A binder for this site on peptidase C39 from Campylobacterales has to solve several chemical problems at once. It must cover nonpolar side chains, satisfy the exposed backbone of a strand edge, and accommodate the charged groups around them. All effects on binding described here, like the structures behind them, come from computer prediction and not from experiment.

Target sequence: MKKSILVLLCMMEFSYSFAVKSLQEIHNQFVVRQNYEESCGASSLANLLNFFEFKQFSEQDILKLLQQKTDMLSFQELKEVATFLGYETKGFQLSRDILEKISYPLLVRIEDDPRFPHFVVVINYEGDFIKILDPNFGEYISTKKEFYSVWDRFNKGGYALLIARKDRKPPIIKKLEFPNRSFFK

Starting binder: MTLEELEKKFGDIEMFEDDGKVRVEVFVDLKKHGDKTAKELINELAELLLKFPDKEVSEITIFVQ

Predicted starting complex, target first:
Amino acid sequence: MKKSILVLLCMMEFSYSFAVKSLQEIHNQFVVRQNYEESCGASSLANLLNFFEFKQFSEQDILKLLQQKTDMLSFQELKEVATFLGYETKGFQLSRDILEKISYPLLVRIEDDPRFPHFVVVINYEGDFIKILDPNFGEYISTKKEFYSVWDRFNKGGYALLIARKDRKPPIIKKLEFPNRSFFK
Amino acid sequence: MTLEELEKKFGDIEMFEDDGKVRVEVFVDLKKHGDKTAKELINELAELLLKFPDKEVSEITIFVQ
């Protein structure tokens, strides 16, 4: 009886360990949140990197590489951190038609007010929707029309950072089921 | 692959150099897809552009032509 209980407990632990979610599924449940008013770039970079790694990057992991700078980062600074970590990195300016066809997660800057830019990770979602991983608000779904109003206000192309590992393709983000009841920010 | 080869496959390419940085504008012709979908074409283009060294291509703009 005691040996049977021990074997059952080991099998239960194995089952829990084996049920480890994919990196994409883990990311969708856990959004790295910003701990400082202007650190959304660092936390968003962690969210982007977590598509490629079993290790869960924190905001602090990124800030250590930036000598604890908590001020608003530029795209160039974020690109330099990703490059230092061994990723291929490029800044893109994308038309809306191009964005809608990209299968990669993108680190983007959005602006309700040009003086106060905000960094988020975006992932294409079904139809007229885009999924947003926001260090302030967590995971939410936006219409593409609403997203374009803060990302590509003048229809001249919105800015995005794309990364990939040199030794493999970026992850393909599975189509998420659209909930019966959606909420928008 | 060279930018000339990309231009033949994907669409017109313009280069701009400023302050040691090279910005590349790609005007994608979605009709140059052969048996690929537009989505497959665009993701292939992004993957190829991503591999250029920063000294050759620093920033990329992609529009539909």

The binder lays its second helix across the target, pairs its third strand with the target's Gly91 and Gln93, and brings the connecting loop up to the target's Lys79 and Lys90. Throughout, residues numbered up to 65 are the binder's, and all higher numbers are the target's.

The first step puts methionine in place of Glu47, tyrosine in place of Phe52 and valine in place of Ile60. Helical Glu47 hydrogen-bonds to Tyr104, the loop backbone at Phe52 bonds to Lys90, and Ile60, in the paired strand, rests on Lys90 and Phe92. The combination is predicted to improve binding and becomes the current lead. Met47 lies against Tyr104, Leu162 and Pro170, while the other two positions keep their contacts. A flexible nonpolar chain plausibly suits that patch better than a carboxylate, though its contribution is not isolated.

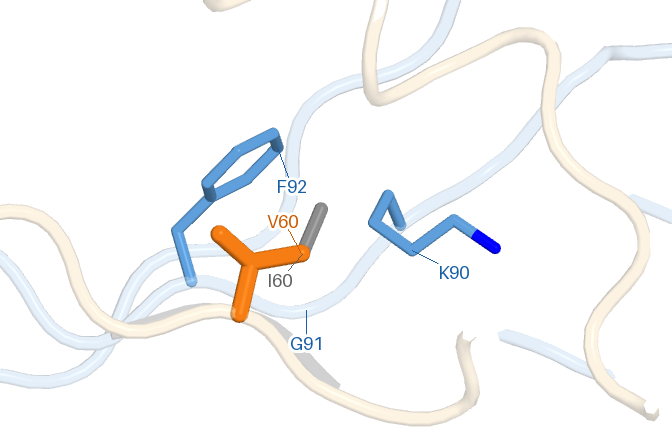
Valine in place of Ile60 near Lys90, Gly91 and Phe92, with the old side chain gray, the new one orange and target residues blue. Only one of the repeated predictions is pictured each time, with dashes for its possible hydrogen bonds; the text follows the consensus of the predictions, so the two can differ.

Next come asparagine in place of Lys39, leucine in place of Met47, phenylalanine in place of Leu50 and serine in place of Asp54. Lys39 touches Lys101, Met47 covers its patch, Leu50 meets Glu88 to Lys90 and Leu162 to Ala164, and Asp54 forms salt bridges with Lys79 and Lys90. These changes are expected to hurt greatly. No reliable complex emerges; lost charge pairing and crowding at position 50 are both possible causes.

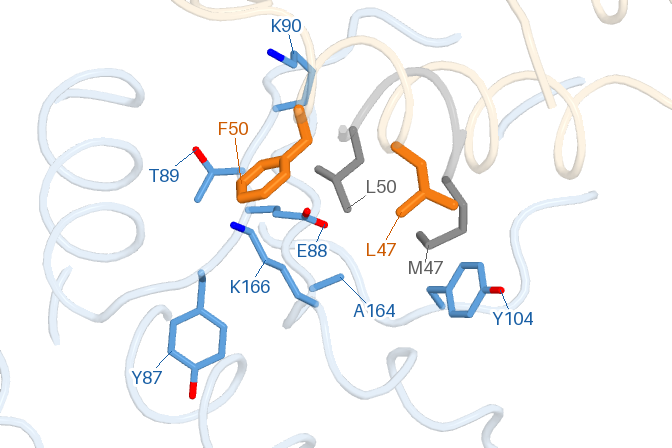
Phenylalanine in place of Leu50 and leucine in place of Met47, overlaid on the earlier pose near Glu88, Lys90 and Tyr104.

Tyrosine in place of Phe63 alters a strand residue that leans on Ser95. It is predicted to improve binding and is carried forward. The ring still meets Ser95, and Leu30 now reaches Lys101. A hydroxyl may suit this polar surface, but the contacts offer no clear explanation.

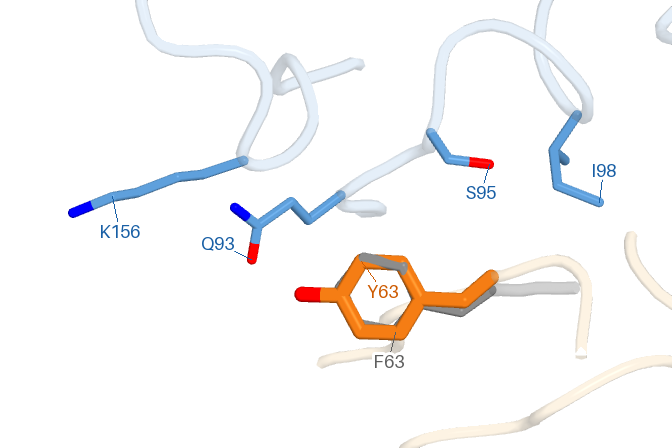
Tyrosine in place of Phe63, with Gln93, Ser95, Ile98 and Lys156.

The following step brings isoleucine in place of Leu30, proline in place of Ile42, methionine in place of Leu49 and arginine in place of Lys51. Leu30 touches Lys101; on the helix, Ile42 covers Ile98, Lys101 and Ile102, Leu49 meets Phe92, and Lys51 pairs with Glu88. The set is predicted to impair binding severely. The binder's placement becomes uncertain, perhaps because proline, lacking an amide hydrogen, disrupts the helix.

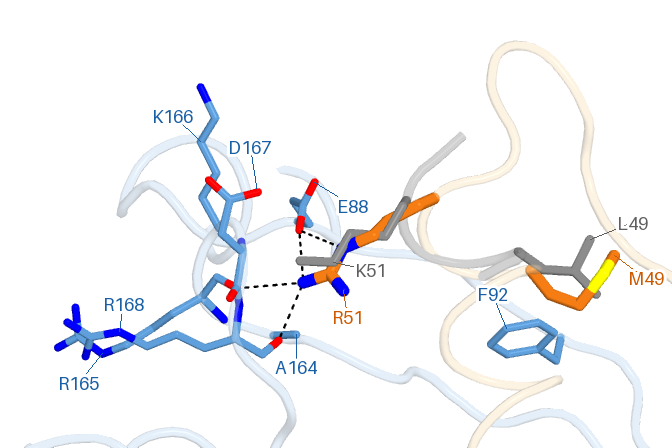
Arginine in place of Lys51 and methionine in place of Leu49, with Glu88, Phe92 and Arg165.

Asparagine in place of Leu49, alanine in place of Leu50 and arginine in place of Lys51 change neighbors that contact Phe92, the surface around Leu162, and Glu88, respectively. Together they are expected to hurt badly. There is no dependable structure to inspect, but a polar amide would be a poor cover for Phe92.

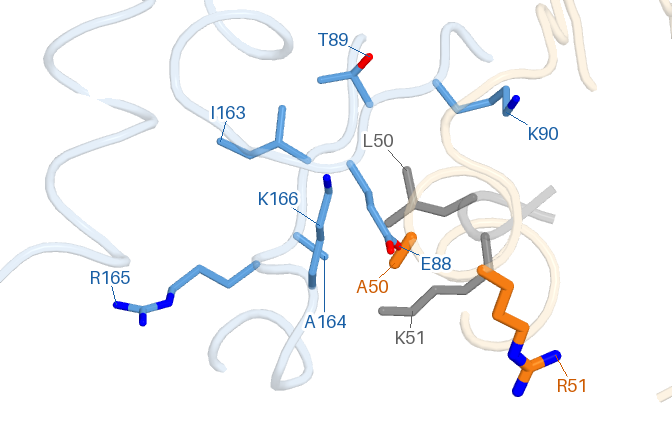
Alanine in place of Leu50 and arginine in place of Lys51, superposed on the earlier pose near Glu88, Lys90 and Ala164.

Asparagine in place of Leu49 and arginine in place of Lys51, again at the Phe92 and Glu88 contacts, now accompany leucine in place of Pro53, a loop residue that only grazes Lys90. This too is predicted to impair binding greatly. With no settled pose, the helix and loop changes cannot be told apart.

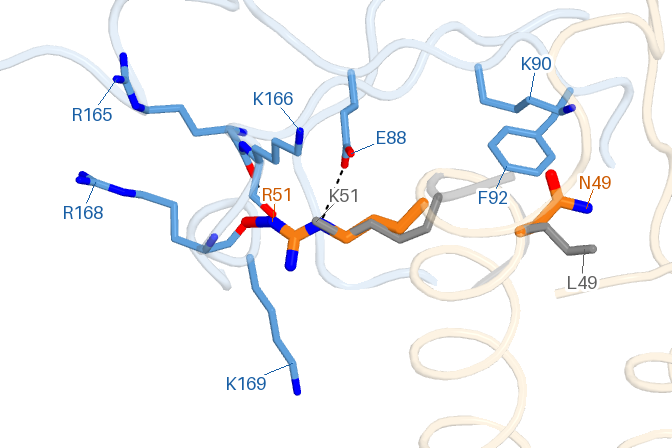
Arginine in place of Lys51 and asparagine in place of Leu49, with Glu88, Phe92 and Arg165.

Leucine in place of Pro53 is then tried alone, at that same glancing contact with Lys90. It is expected to hurt substantially. Leucine scarcely reaches the target either, yet the Tyr52 backbone bond and the Asp54 salt bridges disappear. Proline's rigid ring probably holds the loop in the shape its neighbors need.

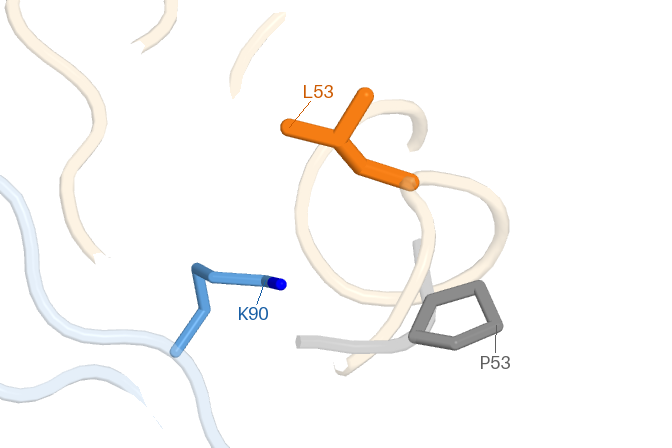
Leucine in place of Pro53 beside Lys90, with the old binder laid onto the new pose.

Another step combines proline in place of Gly34, alanine in place of Leu50, arginine in place of Lys51 and glutamine in place of Ser58. Gly34 has no lasting target contact, Leu50 spans Glu88 to Lys90, Leu162 and Ala164, Lys51 pairs with Glu88, and Ser58 brushes Lys90. The result is predicted to improve binding and becomes the current lead. Ala50 touches only Leu162, Arg51 bonds to the backbone of Arg165 and Arg168, and the Gln58 backbone bonds to Lys79 and Gly91. Ala46 also gains Phe92, although a few contacts elsewhere lapse. The smaller alanine may let the helix settle where arginine can reach backbone carbonyls. Since Ala50 and Arg51 earlier fared badly alongside Asn49, suspicion falls on that asparagine.

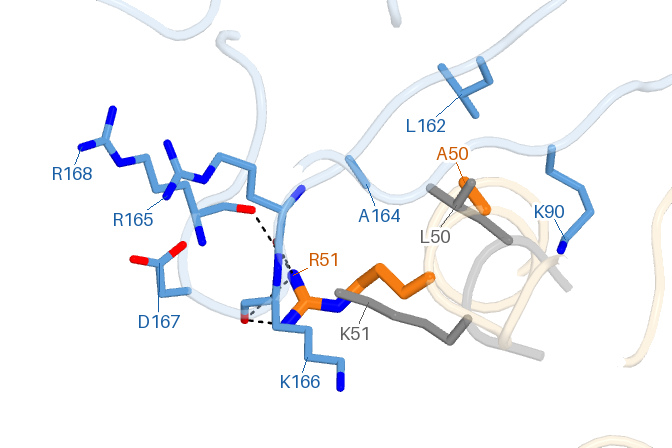
Alanine in place of Leu50 and arginine in place of Lys51, with Leu162, Arg165 and Arg168.

Arginine in place of Glu59 reverses the charge of a strand residue lying against Tyr159. The substitution is expected to hurt. Arginine keeps that contact and bonds to Gln93, and some packing appears elsewhere, but the Ala46–Phe92, Tyr52–Lys90 and Asp54–Lys79 contacts go. Added positive charge may sit poorly near the target's lysines.

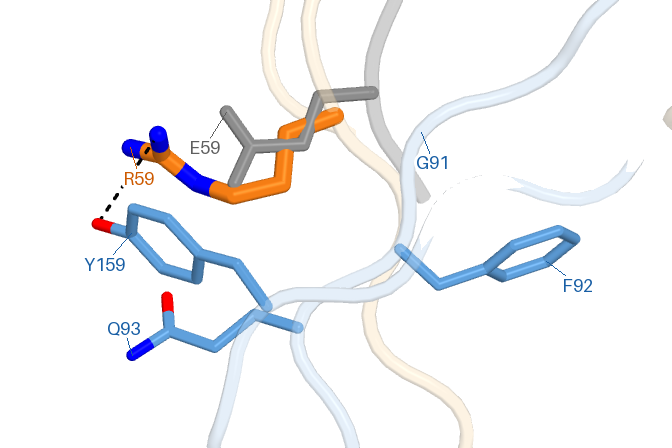
Arginine in place of Glu59, with Phe92, Gln93 and Tyr159.

Valine in place of Lys21 changes a second-strand residue with no persistent target contact. Predicted binding is essentially unchanged, and the current lead stays. Valine makes no steady contact either, which likely explains the indifference.

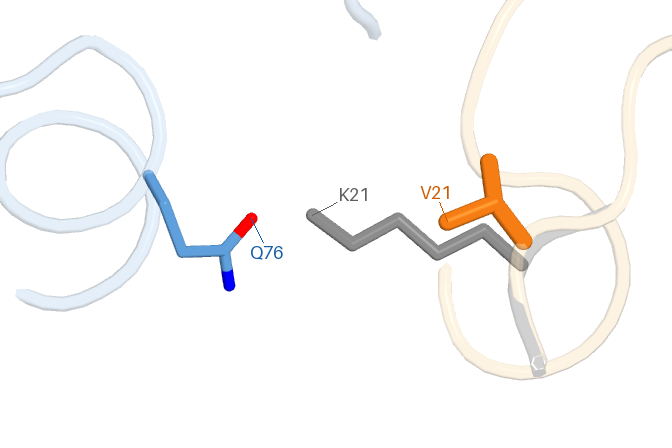
Valine in place of Lys21, with the target's Gln76.

Serine in place of Asn43 and of Ala46 comes with methionine in place of Val57. Asn43 bonds to Lys101 and Ser103 while resting on Ile102 and Tyr104, Ala46 touches Phe92, and the Val57 backbone bonds to Lys90. The trio is predicted to impair binding sharply. Ser43 keeps the hydrogen bonds but loses the packing, Ser46 meets Phe92 and Ile102, and Met57 keeps its bond; the Arg51–Arg168 and Gln58–Gly91 links break. Thinner packing and a hydroxyl in nonpolar surroundings may both contribute.

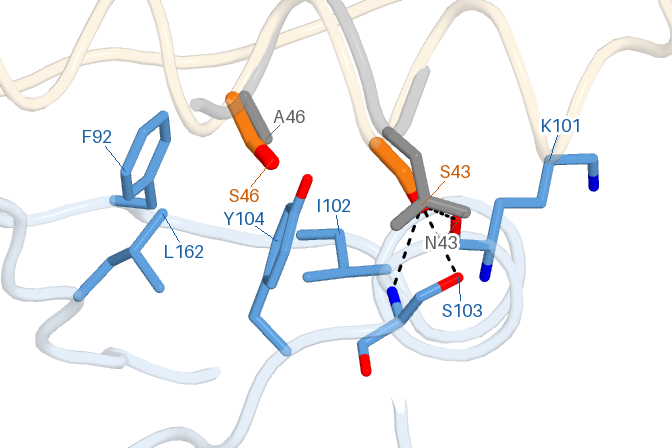
Serine in place of Asn43 and of Ala46, with Phe92, Ile102, Ser103 and Tyr104.

Tryptophan in place of Arg51 replaces the side chain that bonds to the Arg165 and Arg168 backbone. It is expected to hurt a great deal. The indole lies against Ala164 and Lys169 and still bonds to Arg165, but the Arg168 bond, the Asp54 salt bridges and the Ala46 contact vanish. A rigid ring with a single donor apparently cannot substitute for guanidinium, and may displace the adjoining loop.

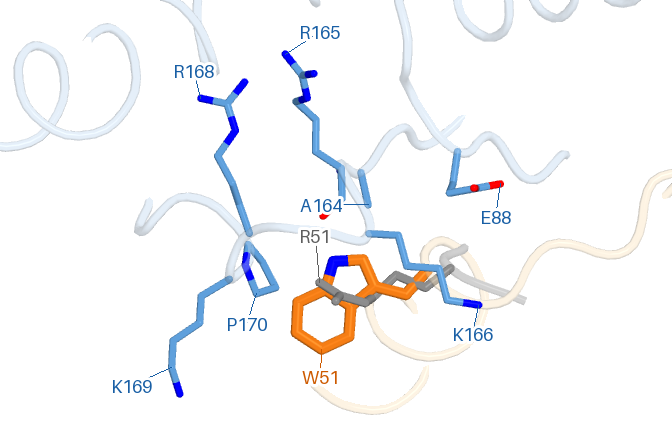
Tryptophan in place of Arg51, with Ala164, Arg165, Arg168 and Lys169.

Histidine in place of Ala46, aspartate in place of Tyr52 and glycine in place of Val57 affect the Phe92 contact and the loop's backbone bonds to Lys90. They are predicted to impair binding heavily. No trustworthy arrangement results; histidine may crowd Phe92, and glycine may slacken the loop.

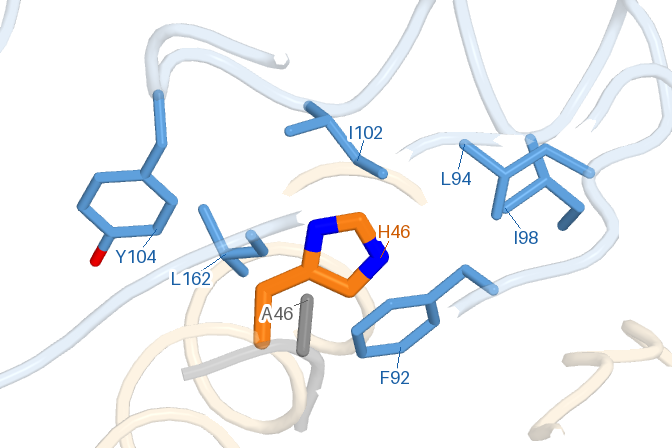
Histidine in place of Ala46, overlaid on the earlier pose near Phe92, Ile102 and Leu162.

The next step puts leucine in place of Asn43, histidine in place of Asp54 and aspartate in place of Gln58. These residues bond, respectively, to Lys101 and Ser103, to Lys79 and Lys90, and to Lys79 and Gly91. The changes are expected to hurt severely. The pose is unresolved, plausibly because leucine cannot make the amide's hydrogen bonds and histidine lacks the negative charge.

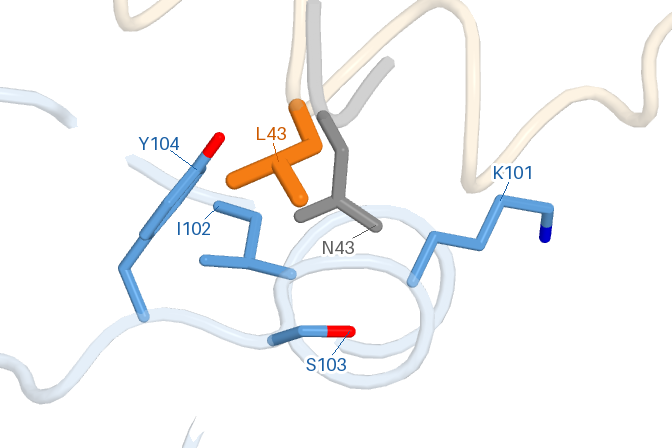
Leucine in place of Asn43, superposed on the earlier pose near Lys101, Ser103 and Tyr104.

Valine in place of Ile42, lysine in place of Arg51, threonine in place of Pro53 and aspartate in place of Glu59 follow. The original residues meet Ile98 and Lys101, the Arg165 and Arg168 backbone, Lys90 (faintly), and Tyr159, respectively. The set is predicted to impair binding greatly. No convincing complex forms, and losing Pro53 is a likely contributor, given the earlier single substitution.

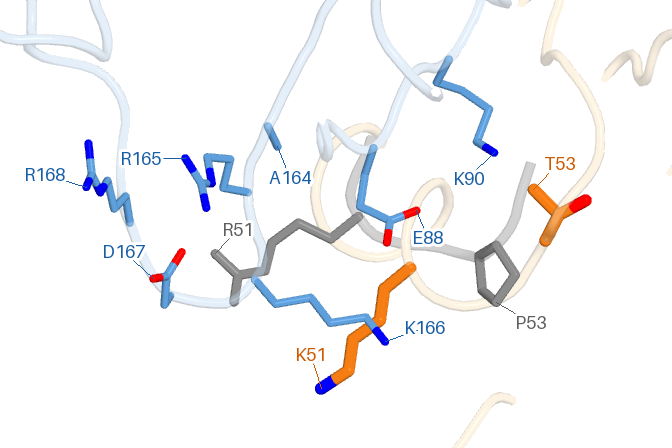
Lysine in place of Arg51 and threonine in place of Pro53, overlaid on the earlier pose near Lys90, Arg165 and Arg168.

Histidine in place of Ala50, glutamine in place of Tyr52 and serine in place of Val57 alter the Leu162 contact and residues whose backbones bond to Lys90. This is expected to hurt badly. The binder finds no clear position, perhaps because a ring fits poorly at position 50 or the loop loses nonpolar support.

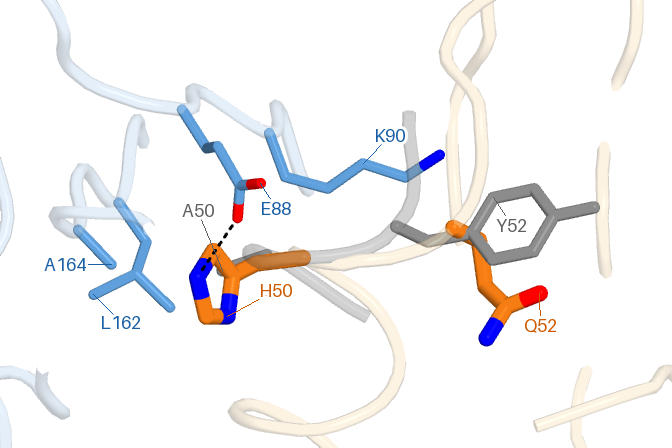
Histidine in place of Ala50 and glutamine in place of Tyr52, with Glu88, Lys90, Leu162 and Ala164.

The best design overall comes from the eighth step and carries Pro34, Met47, Ala50, Arg51, Tyr52, Gln58, Val60 and Tyr63. Its interface is modelled with confidence, and it is predicted to bind far better than the start.

Final binder: MTLEELEKKFGDIEMFEDDGKVRVEVFVDLKKHPDKTAKELINELAMLLARYPDKEVQEVTIYVQ

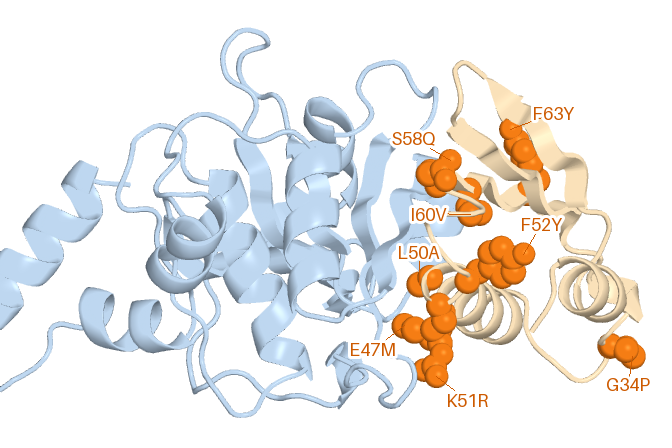
The final complex, with the target pale blue, the binder pale orange and side chains that differ from the start as orange spheres.

For this target, the predictions favor a helix with nonpolar Ile42, Ala46, Met47, Leu49 and Ala50 over the target's Ile98, Phe92, Tyr104 and Leu162. On the same helix, they favor an amide at 43 that both bonds and packs, and arginine at 51 to reach target backbone. The loop does best with Pro53 to shape it and acidic Asp54 to meet Lys79 and Lys90, leading into a paired strand with Glu59, nonpolar Val60 and Ile62, and Tyr63. The clearest things to avoid are losing Pro53, tryptophan at 51 and arginine at 59. Polar residues facing Phe92, rings at 46 or 50, and proline within the helix also look unfavorable, though that evidence comes only from combined substitutions.